Mutations in an antibody Fv against an ABM domain-containing protein

The target was an ABM domain-containing protein: MAIIITFELAGVGQAQYDEAVDRLTGGAGLNRPSDWPVRGLVLHAAGPTPDGGWHVTDVWESREAFEHFAAVLMPILQEVGIPTTPPLVCEAYNVVH

The starting Fv, with heavy (HC) and light (LC) chains each numbered sequentially: VH: QVQLQESGPGLVKPSETLSLTCTVSGFDVDDYSWHWVRQAPGKGLEWLGVIKYDGETIYNTPFTSRLTISVDTSKNQFSLKLSSVTAADTAVYYCARVDASVADHWGQGTLVTVSS VL: EIVLTQSPDFQSVTPKEKVTITCRASQSVRKNFHWYQQKPDQSPKLLIKHAYNLASGIPSRFSGSGSGTDFTLTINSLEAEDAATYYCQQKYKNLSTFGQGTKLEIK

The two are predicted to dock like this:
């Protein structure tokens, strides 16, 4: 079952997001799902929030795929100084892109 | 829990093809990306290449014409073939898992000797 | 190609000493830079990732620093078990390279 993951990251800006992406991709950047370190990303969207924070919405093929990614992601968030607040997780009833 | 094990012939004749297999347990081979790295006796580590989980391969520049990395998902393995070998290809060969550009799990390595 | 040059190639050390190993990249790799330890007859072991983050299970006497082109591995109080060869690695964008290695031996 595909899942939707939502991060609401207070106090995070583009520079921190870019640094995390740099480490996750080894400097290649995120231009397609296969640039991530593990399989299963369907969709990624990220941007600044009106409150001066940062938002990320992902769709993953399965909870298992996201869990593999999270094991890589969490240490990198700590390294970069991004809060490790748990994301909101929902089942993806409908995905169109 | 992830284990990587290299296997293949320990002796290869010059001009022939060196062929190695890495057997993966604990994870599915097609969910991650995988390195091959080698180390000539008494020398340092040399990165050979990577196969990504989408099937894309990236080879270190000196090896682009001789190196092939491939995956066999039915056996949960990935493989290296290095053609036209010489004595300079004598080395311990390691397979490793890629985790955000980092090799976090390594096989124990296998020595391949290129000799007449 | 990004060339990594380590210094020194070899160092004879005594327990309790502070040991510093340097690695210089020919181009900036930002923090896409890692350190490995290899003991005789063993596979390499990840020591430090992204310039300064200790890998799981690595003692706190190890630390890393640097960004861009100049990187340092420090062992603050050397122990006998730290006698090994240390390699720096970059994996920036497509290709990866290793430094030539630094061998530490106990006096």
């Amino acid at each position: 079952m595909a899942i939707i993951i939502t991060f609401e990251l207070a106090g995070v800006g583009q520079a921190q997001y870019d640094e995390a992406v740099d480490r996750l991709t080894g400097g290649a950047g995120l231009n397609r799902p296969s640039d991530w370190p593990v399989r299963g990303l369907v969709l990624h969207a990220a941007g600044p929030t009106p409150d001066g924070g940062w938002h990320v919405t992902d769709v993953w093929e399965s909870r298992e795929a996201f869990e593999h990614f999270a094991a890589v992601l969490m240490p990198i968030l700590q390294e970069v100084g991004i809060p490790t607040t748990p994301p909101l997780v929902c089942e993806a009833y409908n995905v169109v892109h | 829990q992830v284990q990587l094990q290299e296997s293949g012939p320990g002796l290869v004749k010059p001009s022939e093809t060196l062929s190695l297999t890495c057997t993966v347990s604990g994870f599915d081979v097609d969910d991650y990306s995988w390195h091959w790295v080698r180390q000539a006796p008494g020398k340092g580590l040399e990165w050979l290449g990577v196969i990504k989980y989408d099937g894309e391969t990236i080879y270190n520049t000196p090896f682009t014409s001789r190196l092939t990395i491939s995956v066999d998902t039915s056996k949960n393995q990935f493989s290296l073939k290095l053609s036209s070998v010489t004595a300079a290809d004598t080395a311990v060969y390691y397979c490793a898992r890629v985790d955000a550009s980092v090799a976090d799990h390594w096989g124990q390595g296998t020595l391949v000797t290129v000799s007449s | 190609e990004i060339v990594l040059t380590q210094s020194p190639d070899f160092q004879s050390v005594t327990p309790k000493e502070k040991v510093t190993i340097t690695c210089r990249a020919s181009q900036s790799v930002r923090k896409n830079f890692h350190w490995y330890q290899q003991k005789p007859d063993q596979s390499p072991k990840l020591l430090i990732k992204h310039a300064y983050n200790l890998a799981s299970g690595i003692p706190s006497r190890f630390s890393g620093s640097g960004s861009g082109t100049d990187f340092t591995l420090t062992i603050n109080s050397l122990e006998a078990e730290d006698a090994a060869t240390y390699y720096c690695q970059q994996k920036y964008k497509n290709l990866s390279t290793f430094g030539q290695g630094t061998k530490l031996e106990i006096k």

All structures and binding outcomes here were predicted by computation, and none was measured in an experiment.

1. The first mutant carried LC R30G, in CDR-L1, where the arginine had formed a salt bridge with target Asp22. With this mutation, the modelled complex seemed just as tightly bound, so the starting design remained the current lead. Glycine made no lasting contact, and LC His50 lost its hold on target Ile76 and Glu79. The salt bridge apparently contributed little, as often happens when water competes for the charges.

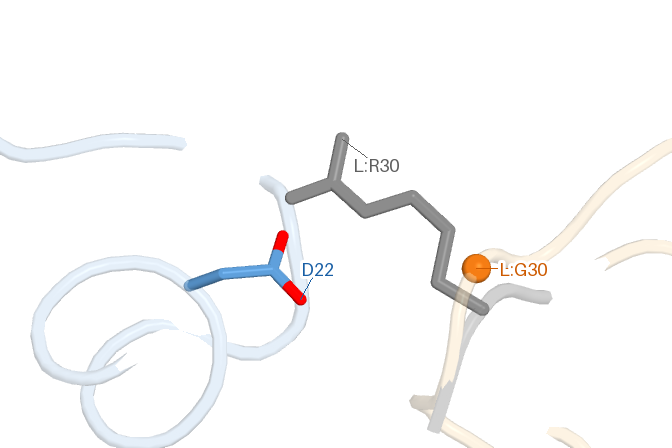
LC R30G beside target Asp22, with the old side chain in gray, the new residue in orange and the target in blue. Dashes in these pictures mark polar contacts in a single prediction; the text follows the consensus of the predictions, so the two can differ.

2. LC K91N replaced a CDR-L3 lysine that only grazed target Gly26. Predicted target engagement was comparable to that of the current lead, and the mutation was not kept. Asparagine also just brushed Gly26, suggesting a marginal position. HC Asp31, Tyr32 and Asp99 lost contacts with target Arg39, Val38 and Val72, respectively, at no evident cost.

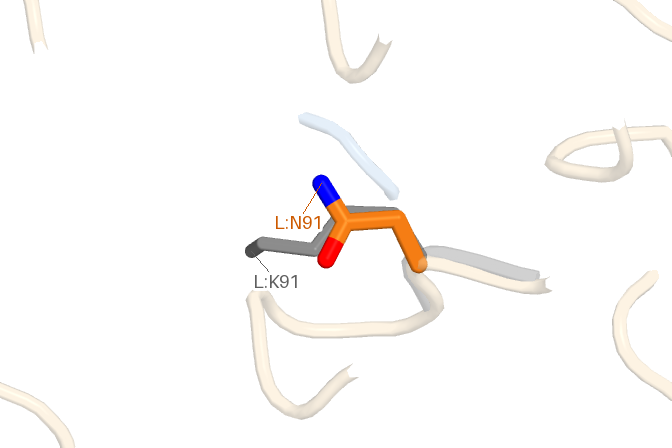
LC K91N, with no target residue near enough to be drawn.

3. HC K52D reversed the charge of a CDR-H2 lysine that lay near the similarly positive target Arg32. In the model, this left the antibody worse at binding, and lysine stayed. Aspartate found no stable partner, HC Glu56 lost its salt bridge to Arg32, and HC Asp54 stopped packing against target Ser34. The lysine may have been balancing those acidic neighbors, so that another acid unsettled the loop.

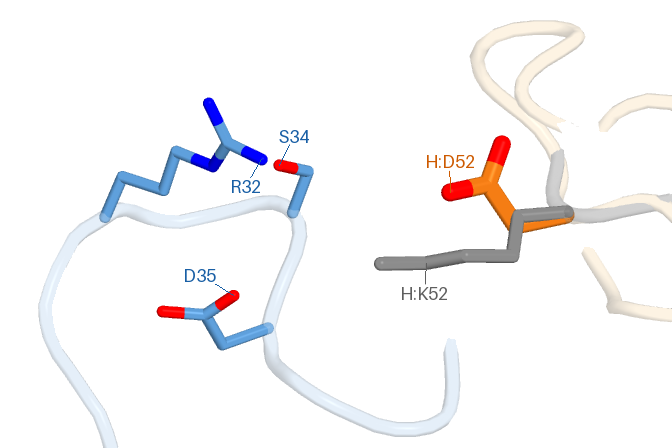
HC K52D with target Arg32, Ser34 and Asp35.

4. HC D54N neutralized a CDR-H2 aspartate that hydrogen-bonded to target Ser34 and rested against it. The resulting complex was predicted to be no different in strength from that of the current lead, which was retained. Asparagine preserved these contacts, although LC Tyr52 lost its hydrogen bond to target Arg23. Ser34 seemed to need a short polar partner, with or without a charge.

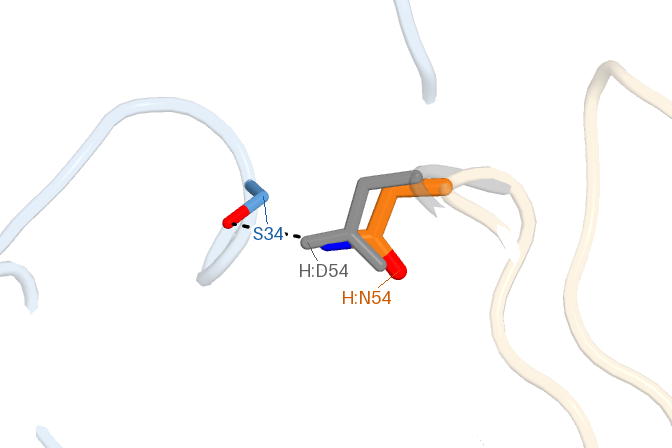
HC D54N next to target Ser34.

5. LC N53D altered a CDR-L2 asparagine that hydrogen-bonded to target Arg23 and lay against target Glu79. Computed affinity was neither raised nor lowered, and asparagine stayed. Aspartate formed a salt bridge with Arg23 but placed its negative charge beside Glu79. Hydrogen bonds from LC His50 to Glu79 and from LC Tyr52 to Arg23 also disappeared. On this patch of mixed charge, gains and losses probably cancelled.

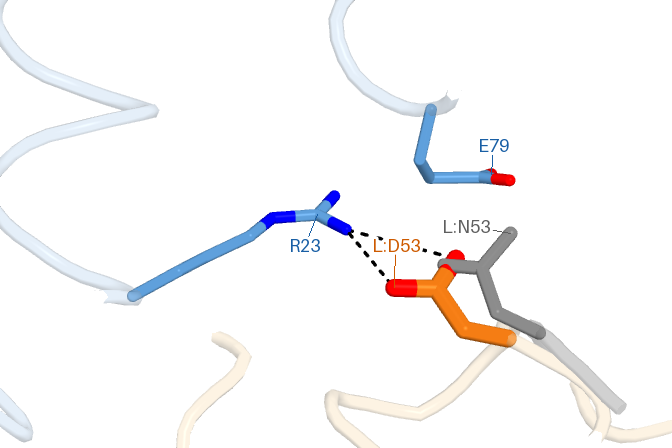
LC N53D with target Arg23 and Glu79.

6. LC Y92P replaced a CDR-L3 tyrosine that leaned on target Gly27. If tested, the mutant was expected to come out level with the current lead, so it was set aside. Proline only skimmed target Gly26, while LC Lys93 lost its packing against Gly27 and LC His50 against target Ile76. Covering this glycine-rich loop with an aromatic ring appeared to be worth little.

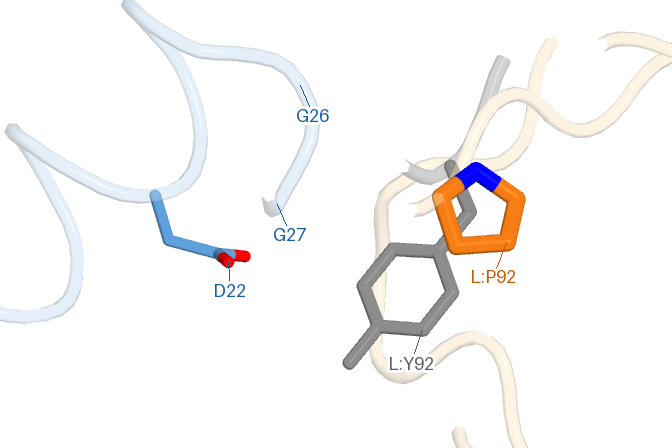
LC Y92P with target Asp22, Gly26 and Gly27.

7. HC F27Y added a hydroxyl to a CDR-H1 phenylalanine that had no consistent contact with the target in the starting design. The modelled complex seemed as tightly bound as before, and the current lead stood. Tyrosine reached target His68 and packed against it, but the added contact was presumably too peripheral to matter.

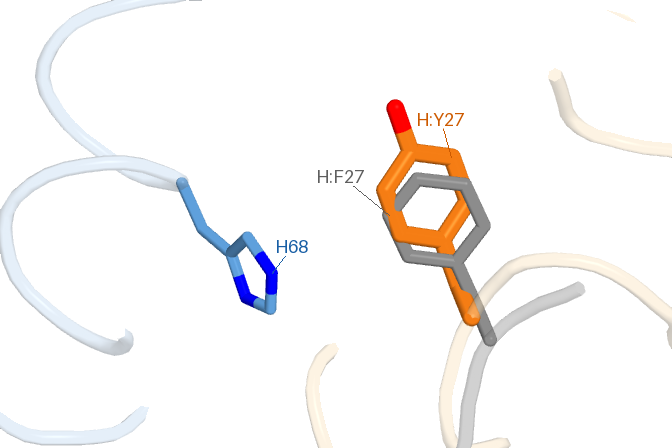
HC F27Y near target His68.

8. LC Y92N put a small amide in place of the CDR-L3 tyrosine lying against target Gly27. Computed engagement of the target matched that of the current lead, which again stayed. Like proline, asparagine made only glancing contact with target Gly26, and LC Lys93 no longer packed against Gly27. Such different replacements giving the same result suggested a tolerant position.

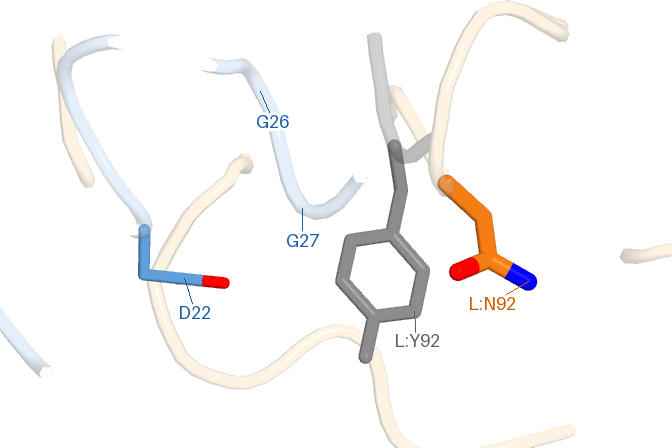
LC Y92N with target Asp22, Gly26 and Gly27.

9. LC H50Y enlarged a CDR-L2 histidine that sat against target Arg23 and Ile76 and hydrogen-bonded to target Glu79. In the model, the antibody appeared no better or worse at binding, so histidine was retained. Tyrosine kept the packing but bonded to the Arg23 backbone instead of Glu79. LC Lys31 also settled against Arg23, and HC Ala100 against target Leu24. Either ring seemed to suit the site, and the extra contacts brought no clear benefit.

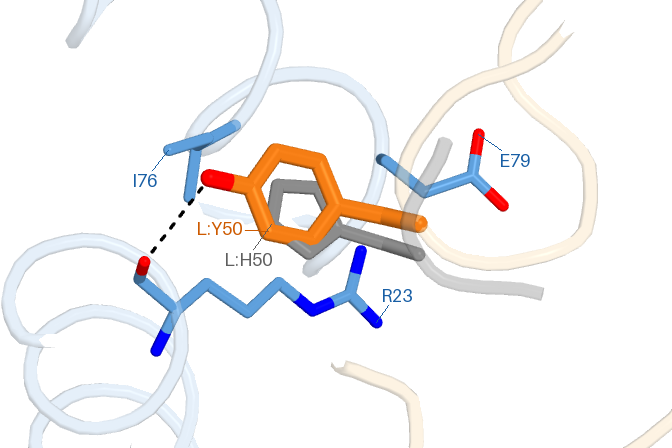
LC H50Y with target Arg23, Ile76 and Glu79.

10. LC Y52S shortened a CDR-L2 tyrosine that hydrogen-bonded to target Arg23. The complex was predicted to be tighter, and this mutant became the current lead. Serine had no persistent target contact, but LC Arg30 gained a salt bridge to target Glu19 and LC Lys31 packed against Arg23. Removing the bulky ring may have let CDR-L1 sit better on the target. Loss of the hydrogen bond was an unlikely explanation in itself, since mutants 4 and 5 had also lost it.

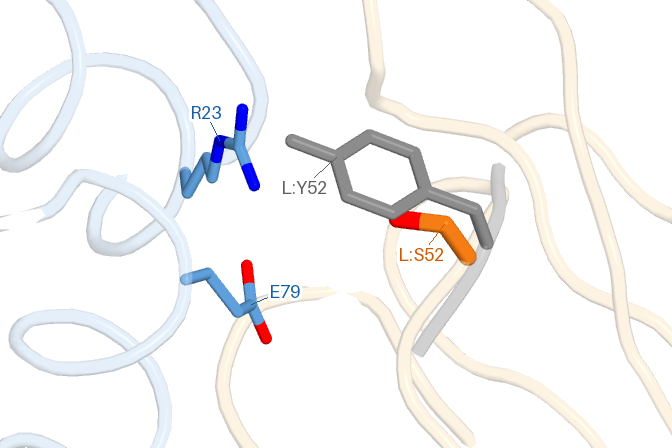
LC Y52S with target Arg23 and Glu79.

11. LC N32H, made on the LC Y52S background, changed a CDR-L1 asparagine that hydrogen-bonded to target Asp22 and touched target Gly26. Predicted affinity was lowered relative to the current lead, and the mutation was dropped. Histidine kept the bond and packed against target Asp22, Gly26 and Gly27, while HC Ser101 gained a hydrogen bond to the Gly26 backbone. However, LC Arg30 lost its packing against Asp22, and target Arg23 lost the packing of LC Lys31 and its backbone bond with LC His50. The larger ring probably displaced its neighbors from the target helix.

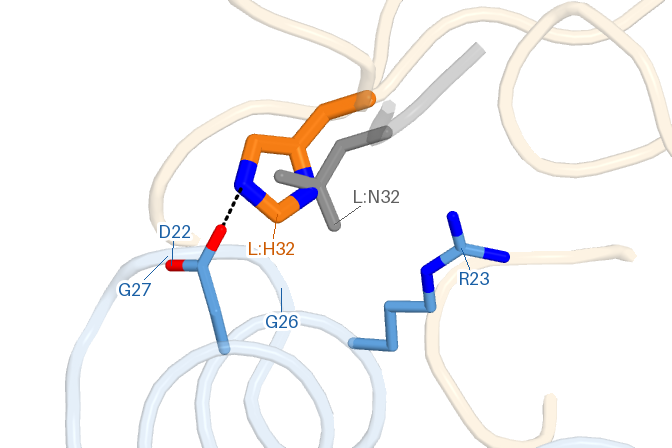
LC N32H with target Asp22, Arg23, Gly26 and Gly27.

12. HC D54Q placed a longer amide where the CDR-H2 aspartate had bonded to and packed against target Ser34. This mutant was expected to fall behind the current lead if tested, and it was not kept. Glutamine still touched Ser34 but no longer hydrogen-bonded to it. HC Tyr53 gained packing against target Pro37, whereas HC Phe27 left target His68 and LC His50 lost its bond to the target Arg23 backbone. Because neutral asparagine had been tolerated, length was a likelier problem than loss of charge.

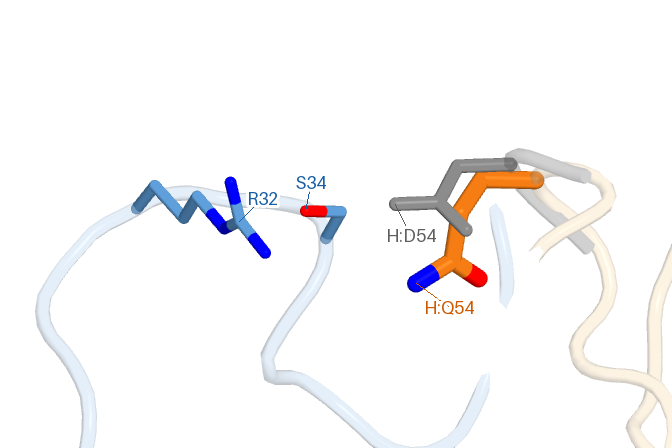
HC D54Q with target Arg32 and Ser34.

13. HC A100W introduced a large aromatic side chain in CDR-H3, where alanine had rested against target Leu24. With it, the modelled complex seemed more loosely bound, so alanine stayed. Tryptophan touched target Leu24, Trp36, Pro37, Val38, His68, Phe69 and Val72 and hydrogen-bonded to His68, and HC Lys52 gained a bond to the target Ser34 backbone. Yet HC Phe27, Asp31 and Tyr32 lost their contacts with target His68, Arg39 and Val38, respectively. Although the indole suited this largely nonpolar patch chemically, its bulk may have pushed CDR-H1 away.

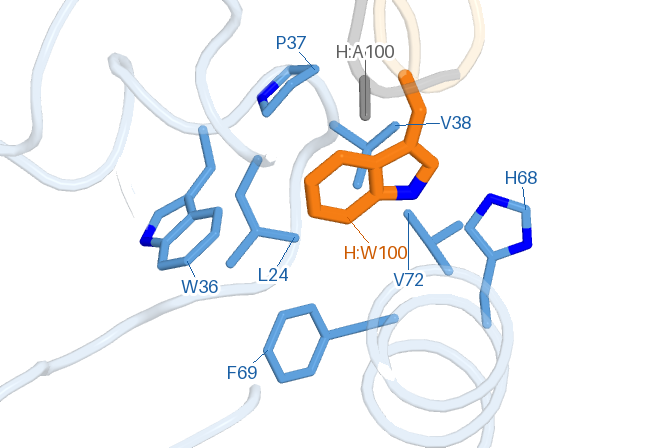
HC A100W with target Leu24, Trp36, Pro37, Val38, His68, Phe69 and Val72.

14. HC D99V replaced a CDR-H3 aspartate that pressed against target Val72. Predicted target engagement improved greatly, and the mutant, which also carried LC Y52S, became the current lead. Valine packed against the same Val72, and the only other change was that HC Phe27 left target His68, so the contacts alone did not explain the gain. A carboxylate on a nonpolar surface gives up water without finding a polar partner. Valine probably removed that penalty and supplied a hydrophobic match of similar size.

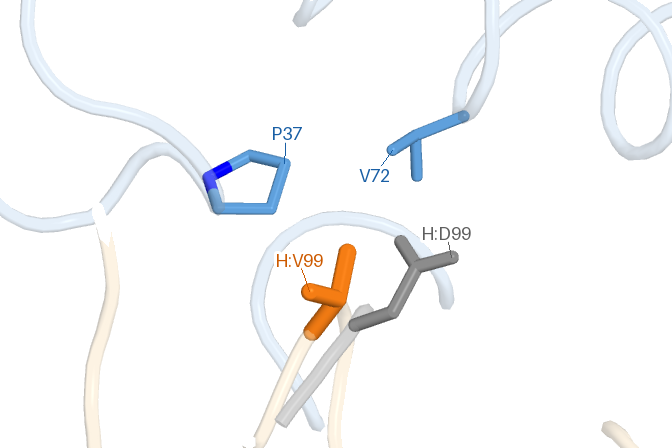
HC D99V with target Pro37 and Val72.

15. HC I58Y, added to the double mutant, exchanged a CDR-H2 isoleucine that made no sustained contact with the target. In the model, it left binding neither better nor worse and was not carried forward. Tyrosine did not engage the target either, so this position probably lay outside the working interface.

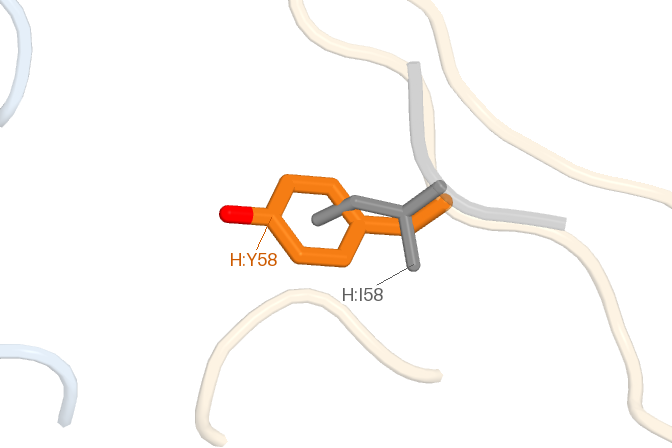
HC I58Y, with no target residue close enough to be shown.

16. HC D31P changed a CDR-H1 aspartate whose backbone hydrogen-bonded to the backbone of target Arg39. The complex was predicted to be about as tight as that of the current lead, which stayed in place. Proline preserved the bond and touched target His68, while HC Asp30 gained packing and a salt bridge with Arg39. Since proline has no backbone NH, the bond presumably used its carbonyl, which would explain why the side chain mattered little.

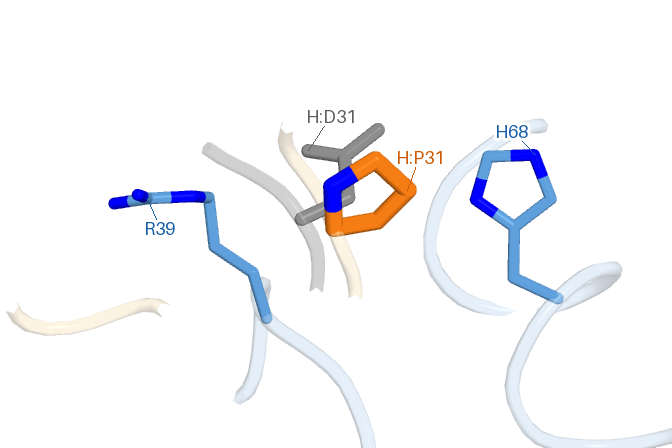
HC D31P with target Arg39 and His68.

The best design overall combined LC Y52S + HC D99V and was predicted to bind far better than the starting Fv: VH: QVQLQESGPGLVKPSETLSLTCTVSGFDVDDYSWHWVRQAPGKGLEWLGVIKYDGETIYNTPFTSRLTISVDTSKNQFSLKLSSVTAADTAVYYCARVVASVADHWGQGTLVTVSS VL: EIVLTQSPDFQSVTPKEKVTITCRASQSVRKNFHWYQQKPDQSPKLLIKHASNLASGIPSRFSGSGSGTDFTLTINSLEAEDAATYYCQQKYKNLSTFGQGTKLEIK

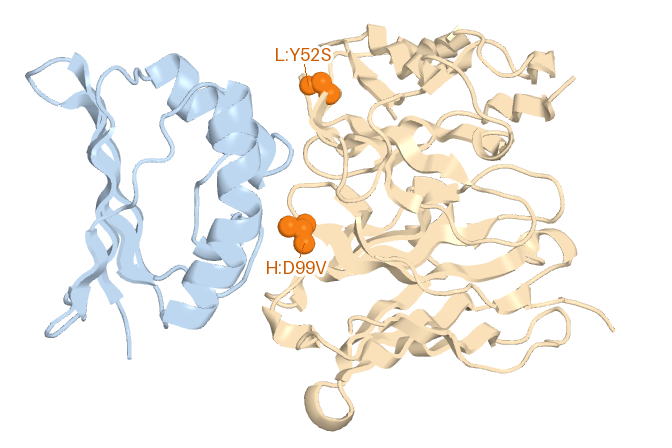
The whole final complex, with the target in pale blue, the Fv in pale orange and the side chains from LC Y52S + HC D99V as orange spheres.

Against this target, the predictions most strongly favored a compact hydrophobic side chain at HC 99, facing target Val72, with a small alanine beside it at HC 100 against target Leu24. In CDR-H2, HC Tyr53 lay along the target stretch from Pro33 to Arg39 and hydrogen-bonded to its backbone, although this tyrosine was never varied. Around it, the models favored aspartate or asparagine at HC 54 for target Ser34, and lysine over aspartate at HC 52, with HC Glu56 paired to target Arg32. CDR-H1 held target Arg39 through backbone bonds and target Val38 through HC Tyr32.

On the light chain, the predictions favored a small amide at LC 32 for target Asp22, histidine or tyrosine at LC 50 over target Arg23 and Ile76, and a small serine at LC 52. They disfavored an acid at HC 99 or HC 52, extra length at HC 54, and bulky rings at HC 100, LC 32 and LC 52. Overall, predicted binding benefited more from matching size and polarity to the local surface than from adding contacts, particularly when the additions cost neighboring residues their own.